# Substitutions in a minibinder for a Symploca calcium-binding protein

The target, a calcium-binding protein from an unclassified Symploca: MSYFLRLISLEANQTGADGFFNDDDETYIQLNGERIWEDDLETGDVVFFDDTDGFVDDIENSFFFEDFVTVSLYDEDEGLFGITEVGGNDDFLGSHIIQPTTIEPFIEVINLSESGSEYTLTYEVTSWLAV

The starting minibinder, 94 residues long: RSRRFFRRQAKAFHDFATRKVDKEFPDLDDAKAEWARLSEEFEDAYNRVEAADDDDDDDEADEEFVAAARRFFRRVIELVRRQRRRLAEAERNQ

The two are predicted to dock like this:
Amino acid sequence: MSYFLRLISLEANQTGADGFFNDDDETYIQLNGERIWEDDLETGDVVFFDDTDGFVDDIENSFFFEDFVTVSLYDEDEGLFGITEVGGNDDFLGSHIIQPTTIEPFIEVINLSESGSEYTLTYEVTSWLAV
Amino acid sequence: RSRRFFRRQAKAFHDFATRKVDKEFPDLDDAKAEWARLSEEFEDAYNRVEAADDDDDDDEADEEFVAAARRFFRRVIELVRRQRRRLAEAERNQ
Repeated sequence: MSYFLRLISLEANQTGADGFFNDDDETYIQLNGERIWEDDLETGDVVFFDDTDGFVDDIENSFFFEDFVTVSLYDEDEGLFGITEVGGNDDFLGSHIIQPTTIEPFIEVINLSESGSEYTLTYEVTSWLAV
Repeated sequence: RSRRFFRRQAKAFHDFATRKVDKEFPDLDDAKAEWARLSEEFEDAYNRVEAADDDDDDDEADEEFVAAARRFFRRVIELVRRQRRRLAEAERNQ
């Protein structure tokens, strides 16, 4: 079954521990392991992924997938002195498998809360059959 | 990097939509020529970006591909929605 994923918003409720390296590390989203979005986030920020012209009419904000897609959130760690191989392991903030079981469009709100952080991701899934 | 991801997604949807529209809506006679033209424009633009060396060179080809993909996707979705609306209304009136 084929679907369209539209990201609606990402809320940074807590961007991780109040860390000495918490210097506007870049937050990024992966779909099936490919980075598709990134920005600098601080606690309290809410990103709306676009004022989109419509779910399936804006291919830049919609992602086609078959059967399921894994959405993952990471915080990019540049490491000490900007050298990634010294301490630049990215922090995993959570993941969620989107495997729709219905034809009707739906909005889902999920929480991603690994590595001392808390994020809320909101997205819409539309089946091809419900376009 | 993200350009290649977009290209793959657009191609996957184009191939999917081509199979589905032909199968599910064989009677789109008034839109068939336009749909075929937009699909051909998509394929031509796709082949140009795939043939281009990705090292550093074809922002113009990438922009043309995005534009062709948007035209194709928007039109396909419009046609599918229109046809499904027509079929739903016809069932209600019979």

The site on the target combined aromatic and aliphatic residues, including Phe4, Ile36, Val56, Ile59, Phe63, Phe64 and Trp128, with acidic ones such as Glu34 and Glu60. The binder faced it with helices 1 and 3.

All structures and outcomes here were computed, and none was measured in an experiment. Each mutant was made from, and compared with, the best design so far, called the parent sequence.

## p.Phe16Leu

The p.Phe16Leu mutant ranked far lower than the parent sequence. Phe16, on binder helix 1, had rested against the target's Ser2, Phe64 and Trp128, and with leucine the binder could not be placed reliably. Leucine is also hydrophobic, so the size and flat face of the ring probably mattered.

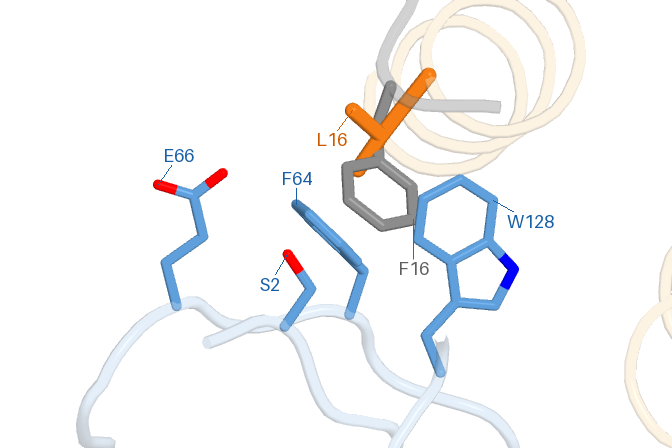
The p.Phe16Leu substitution, with the old side chain in gray, the new one in orange, and target Ser2, Phe64, Glu66 and Trp128 in blue. In every panel, a dashed line is a polar contact in that particular model; the text goes by what most predictions agree on, which may be fewer bonds.

## p.Pro26Ala

With p.Pro26Ala, the ranking stayed about the same, and the substitution was not kept. Neither proline nor alanine made lasting contact with the target from this binder loop, which may explain the tolerance.

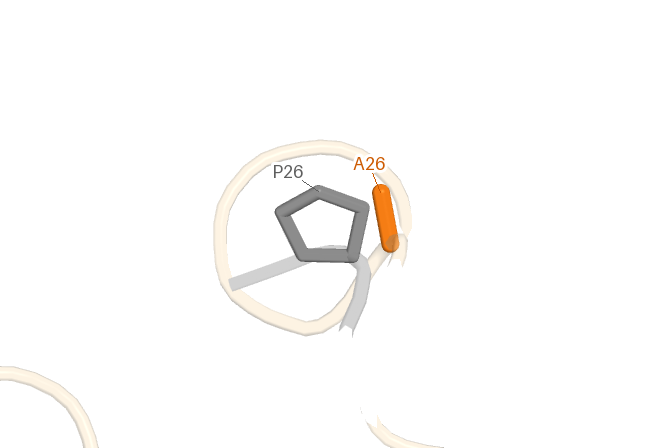
The p.Pro26Ala substitution, with no target residue near enough to draw.

## p.Phe13Met/p.Glu24Pro

Predicted affinity decreased sharply with p.Phe13Met/p.Glu24Pro. On binder helix 1, Phe13 had nestled against target Phe4, Phe64 and Trp128, while Glu24 only grazed that tryptophan. The mutant had no dependable binding position. Methionine removed a ring from an aromatic cluster, and proline can disrupt a helix, so either could have been responsible.

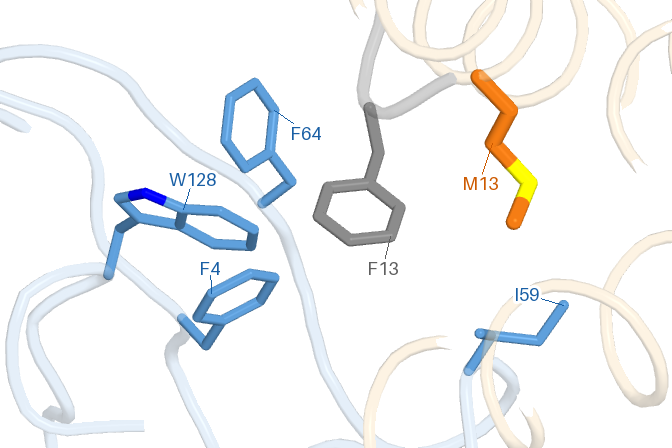
The p.Phe13Met substitution laid onto the parent's pose, beside target Phe4, Ile59, Phe64 and Trp128.

## p.Arg84Val

On binder helix 3, p.Arg84Val ranked far worse. Arg84 had hydrogen-bonded to the backbone of target Trp128 and Leu129 and leaned on the latter. Valine's short side chain cannot donate hydrogen bonds, a likely reason why no convincing complex emerged.

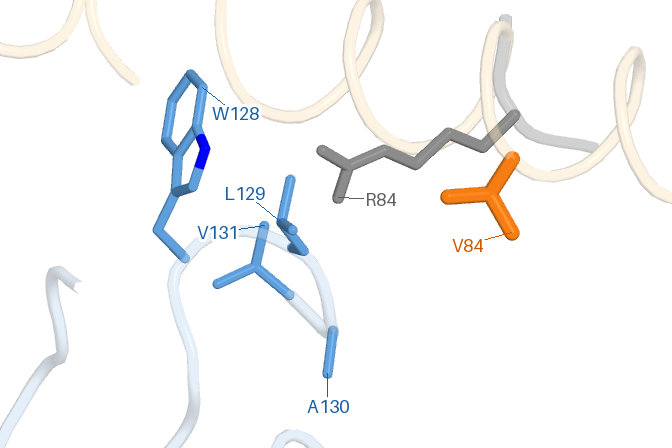
The p.Arg84Val substitution near target Trp128, Leu129, Ala130 and Val131.

## p.Phe16Tyr/p.Phe73Leu

The combination p.Phe16Tyr/p.Phe73Leu ranked much lower, and its placement on the target was uncertain. Tyrosine added a hydroxyl where binder Phe16 had met target Ser2, Phe64 and Trp128, while leucine replaced the helix 3 ring that had covered target Ile59. A buried polar group or a poorer hydrophobic fit might have been costly, but the effects could not be separated.

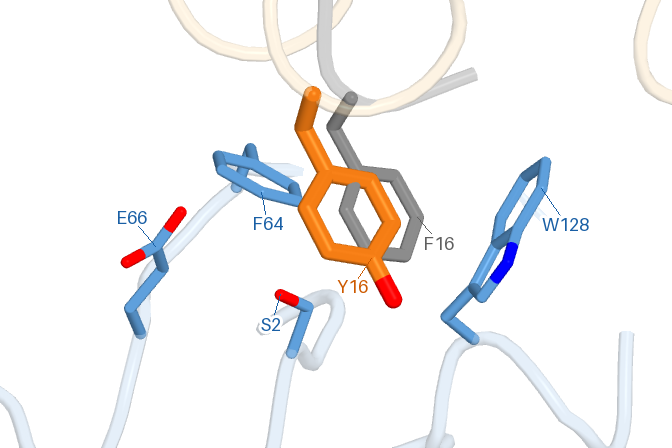
The p.Phe16Tyr substitution among target Ser2, Phe64, Glu66 and Trp128.

## p.Gln9Asn

Predicted affinity increased with p.Gln9Asn, and this mutant became the parent sequence. Gln9, on binder helix 1, had hydrogen-bonded to the backbone of target Phe64. Asparagine kept that bond and also settled against target Phe63 and Phe64, while binder Phe5 gained contact with target Leu31. The same amide on a shorter side chain may have allowed a snugger fit.

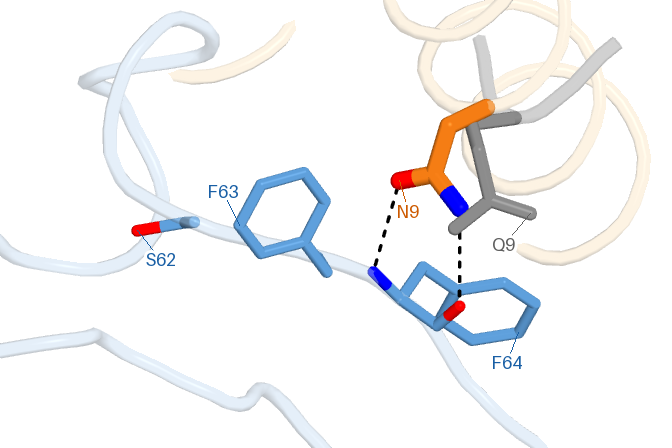
The p.Gln9Asn substitution beside target Ser62, Phe63 and Phe64.

## p.Lys20Val

The p.Lys20Val mutant ranked far below the new parent sequence. Lys20, on binder helix 1, had lain against target Trp128, and the valine version found no well-defined position. Lysine's long hydrocarbon stem can cover an aromatic ring, whereas valine may have been too short or too poorly suited to a helix.

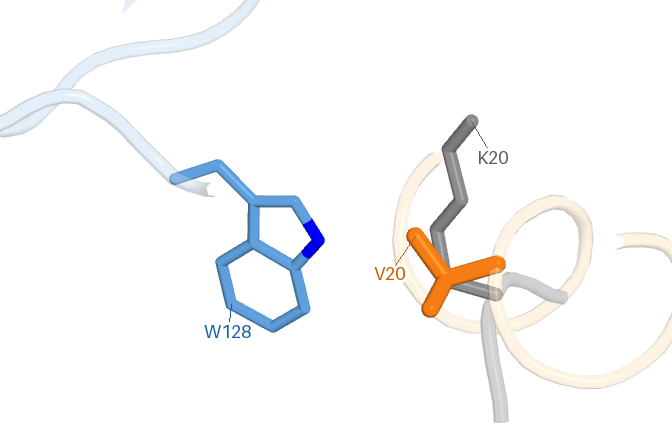
The p.Lys20Val substitution next to target Trp128.

## p.Ser2Ile/p.Phe6Arg

Together, p.Ser2Ile/p.Phe6Arg ranked higher, and both were carried forward. At the start of binder helix 1, Ser2 had only brushed target Arg35 and Ile36, but isoleucine lay along the strand from Arg35 to Glu38. Binder Phe6 had been in faint contact with target Ile59 and Glu60, whereas arginine hydrogen-bonded to the backbone of target Ile36 and Glu60.

Elsewhere, binder Val66 met target Glu60, and binder Arg1 came near the like charge of target Arg35. The binder's Arg8 and Arg70 lost salt bridges to target Glu34 and Asp58, respectively, and its Phe5 left target Leu31. The broader grip on the strand presumably outweighed these costs, though neither substitution could be credited alone.

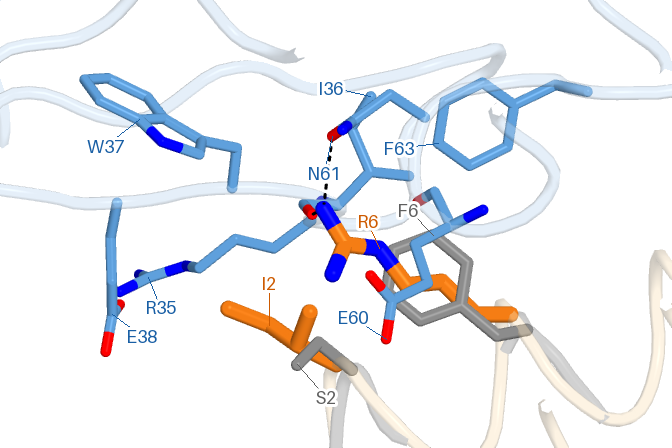
The p.Ser2Ile/p.Phe6Arg substitutions with target Arg35 to Glu38, Glu60, Asn61 and Phe63.

## p.Asp22Arg

The charge reversal p.Asp22Arg left predicted affinity essentially unchanged and was not retained. Neither residue at this helix 1 position engaged the target consistently. Binder Val76 picked up a contact with target Trp128, without evident benefit.

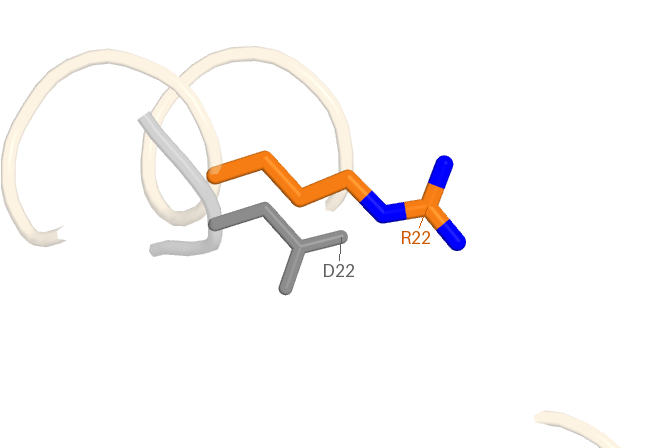
The p.Asp22Arg substitution, with no target residue within drawing range.

## p.Phe5Pro

The p.Phe5Pro mutant ranked better and became the parent sequence. Binder Phe5 had touched target Glu34, Ile36 and Phe63, while proline sat against Glu34 and Arg35. Binder Arg6 now pressed against target Ile36 but lost its bond to the target's Glu60 backbone, and binder Arg8 regained its salt bridge with target Glu34.

Proline is generally easier to accommodate near the start of a helix. Here its compact ring may have let neighbouring side chains approach the strand.

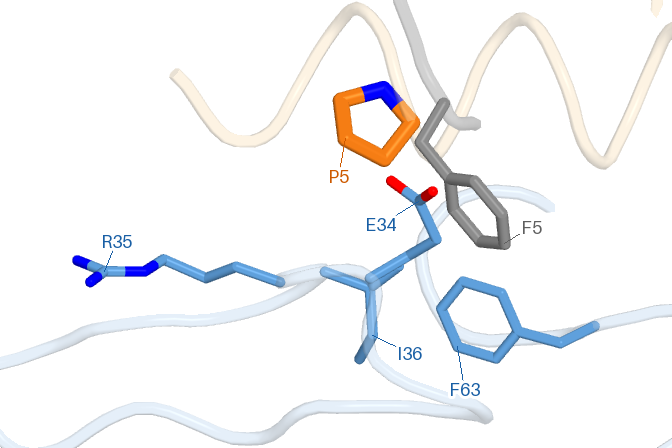
The p.Phe5Pro substitution beside target Glu34, Arg35, Ile36 and Phe63.

## p.Ala69Leu/p.Arg81Lys

With p.Ala69Leu/p.Arg81Lys, both on helix 3, predicted affinity decreased greatly. Leucine made firmer contact with target Ile59 than alanine had, and lysine touched target Val131, as arginine had. Binder Arg6 shifted from target Ile36 to Glu60, and target Phe55 exchanged binder Ile77 for Phe73. This rearrangement may have hurt, but the pair did not reveal which substitution caused it.

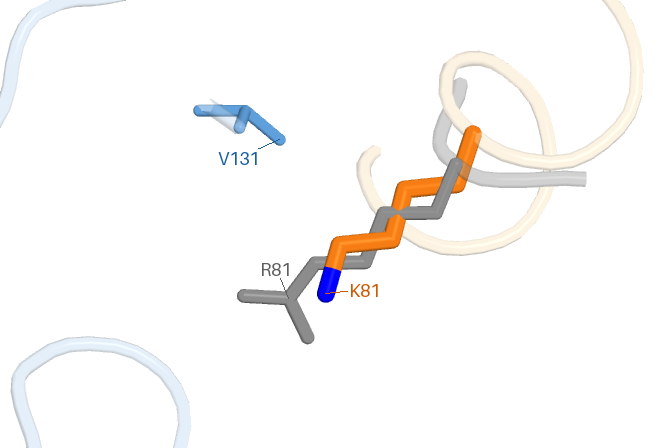
The p.Arg81Lys substitution next to target Val131.

## p.Ala69Leu/p.Ile77Thr

The p.Ala69Leu/p.Ile77Thr mutant ranked lower. Leucine again reached target Ile59. Ile77, on binder helix 3, had fitted against target Phe55, Val56 and Val131, whereas threonine hydrogen-bonded to target Trp128.

Binder Phe73 gained contacts with target Phe4, Phe55 and Val56. However, binder Ala12 left target Phe64, and binder Arg84 lost its backbone bond to target Trp128 and its close fit against Leu129. The gains apparently did not cover the losses.

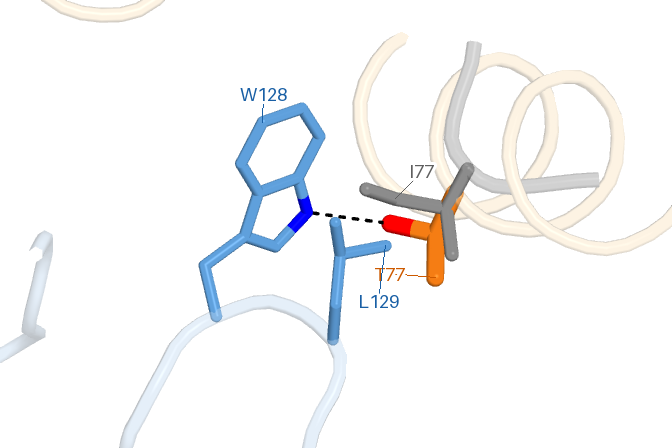
The p.Ile77Thr substitution near target Trp128 and Leu129, with the old binder laid onto the new pose.

## p.Ile77Thr

On its own, p.Ile77Thr ranked far worse than the parent sequence. The smaller, polar threonine merely skimmed target Ile59 and Val131, suggesting that the patch formed by target Phe55, Val56 and Val131 needed hydrophobic bulk. Binder Ile2 also lost its hold on target Ile36, Trp37 and Glu38. By comparison, p.Ala69Leu seemed to have softened the damage in the previous mutant.

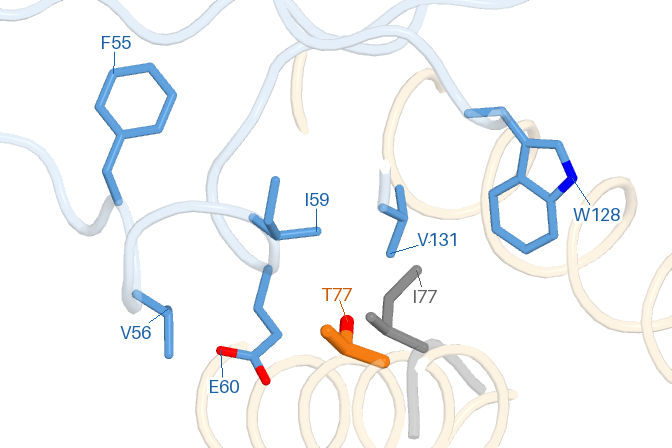
The p.Ile77Thr substitution among target Phe55, Val56, Ile59, Glu60, Trp128 and Val131.

## p.Thr18Val/p.Arg81Lys

The pairing p.Thr18Val/p.Arg81Lys ranked much lower. Position 18, on binder helix 1, had no stable target contact before or after, and lysine still met target Val131. Binder Arg6 lost its backbone bond to target Ile36, and binder Ala12 parted from target Phe64, hinting at a shift in how helix 1 sat.

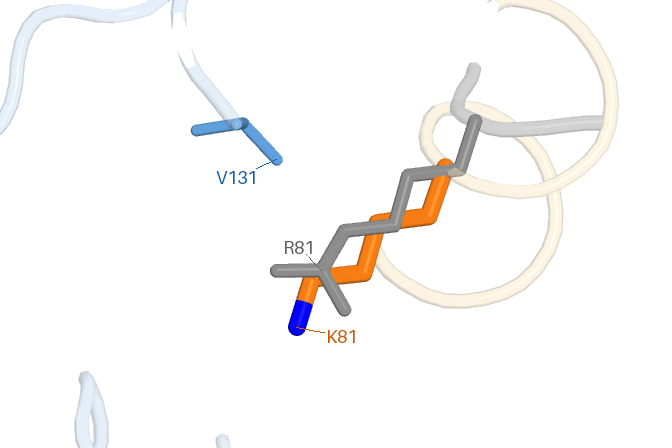
The p.Arg81Lys substitution and target Val131.

## p.Arg81Lys

For p.Arg81Lys alone, predicted affinity decreased steeply. Arginine had rested on target Val131, but this mutant gave no trustworthy arrangement of the chains. Lysine was therefore enough to do harm, and probably contributed in both pairs that contained it. Since the charge was preserved, arginine's reach or flat guanidinium group may have mattered, though the contacts did not settle why.

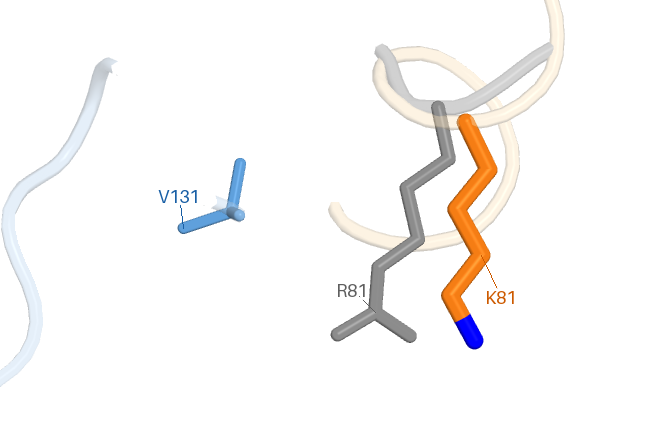
The p.Arg81Lys substitution laid onto the parent's pose, beside target Val131.

## p.Ile2Ser/p.Ile77Ser

The p.Ile2Ser/p.Ile77Ser mutant ranked far lower and could not be positioned with confidence. Binder Ile2 had covered target Arg35 to Glu38, and binder Ile77 had met target Phe55, Val56 and Val131. Small, polar serines plausibly weakened both patches, although their separate contributions were unknown.

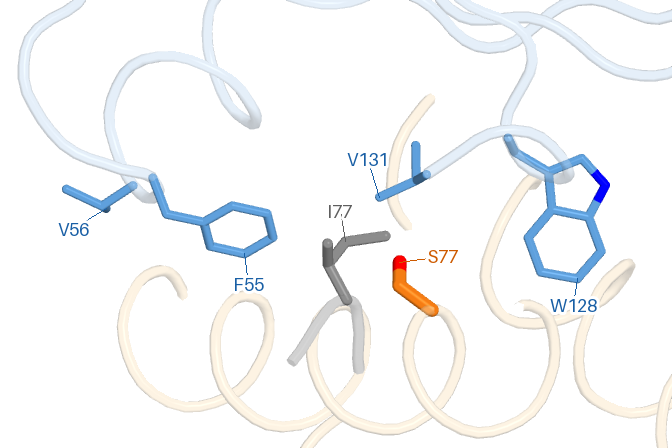
The p.Ile77Ser substitution near target Phe55, Val56, Trp128 and Val131.

## The final design and what the predictions favored

The best design carried p.Ser2Ile/p.Phe5Pro/p.Phe6Arg/p.Gln9Asn. It ranked far higher than the start, with a confidently predicted interface.

Its sequence: RIRRPRRRNAKAFHDFATRKVDKEFPDLDDAKAEWARLSEEFEDAYNRVEAADDDDDDDEADEEFVAAARRFFRRVIELVRRQRRRLAEAERNQ

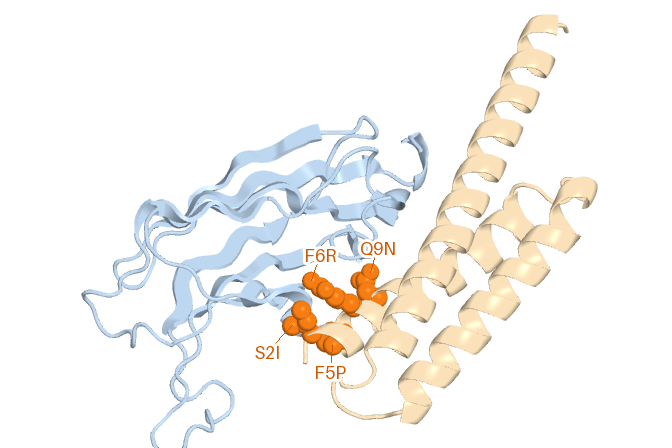
The final complex, with the target in pale blue, the binder in pale orange, and side chains that differ from the start as orange spheres.

The predictions favored a close fit between the start of binder helix 1 and the target's strands: compact proline at position 5, a short hydrogen-bonding amide at 9, and hydrophobic Ile2 together with backbone-binding Arg6. Against the target's Phe4, Phe64 and Trp128, they favored keeping the binder's aromatic Phe16 and long Lys20, and probably Phe13, which was changed only in a pair.

On binder helix 3, they favored bulky, nonpolar Ile77 and arginines at 81 and 84 facing the target's C-terminal end. Substitutions away from the interface, at binder positions 22 and 26, made little difference. The changes to avoid, by these predictions, were removing the ring at 16, shortening 20 or 84 to valine, making 77 small and polar, and treating lysine as a stand-in for arginine at 81.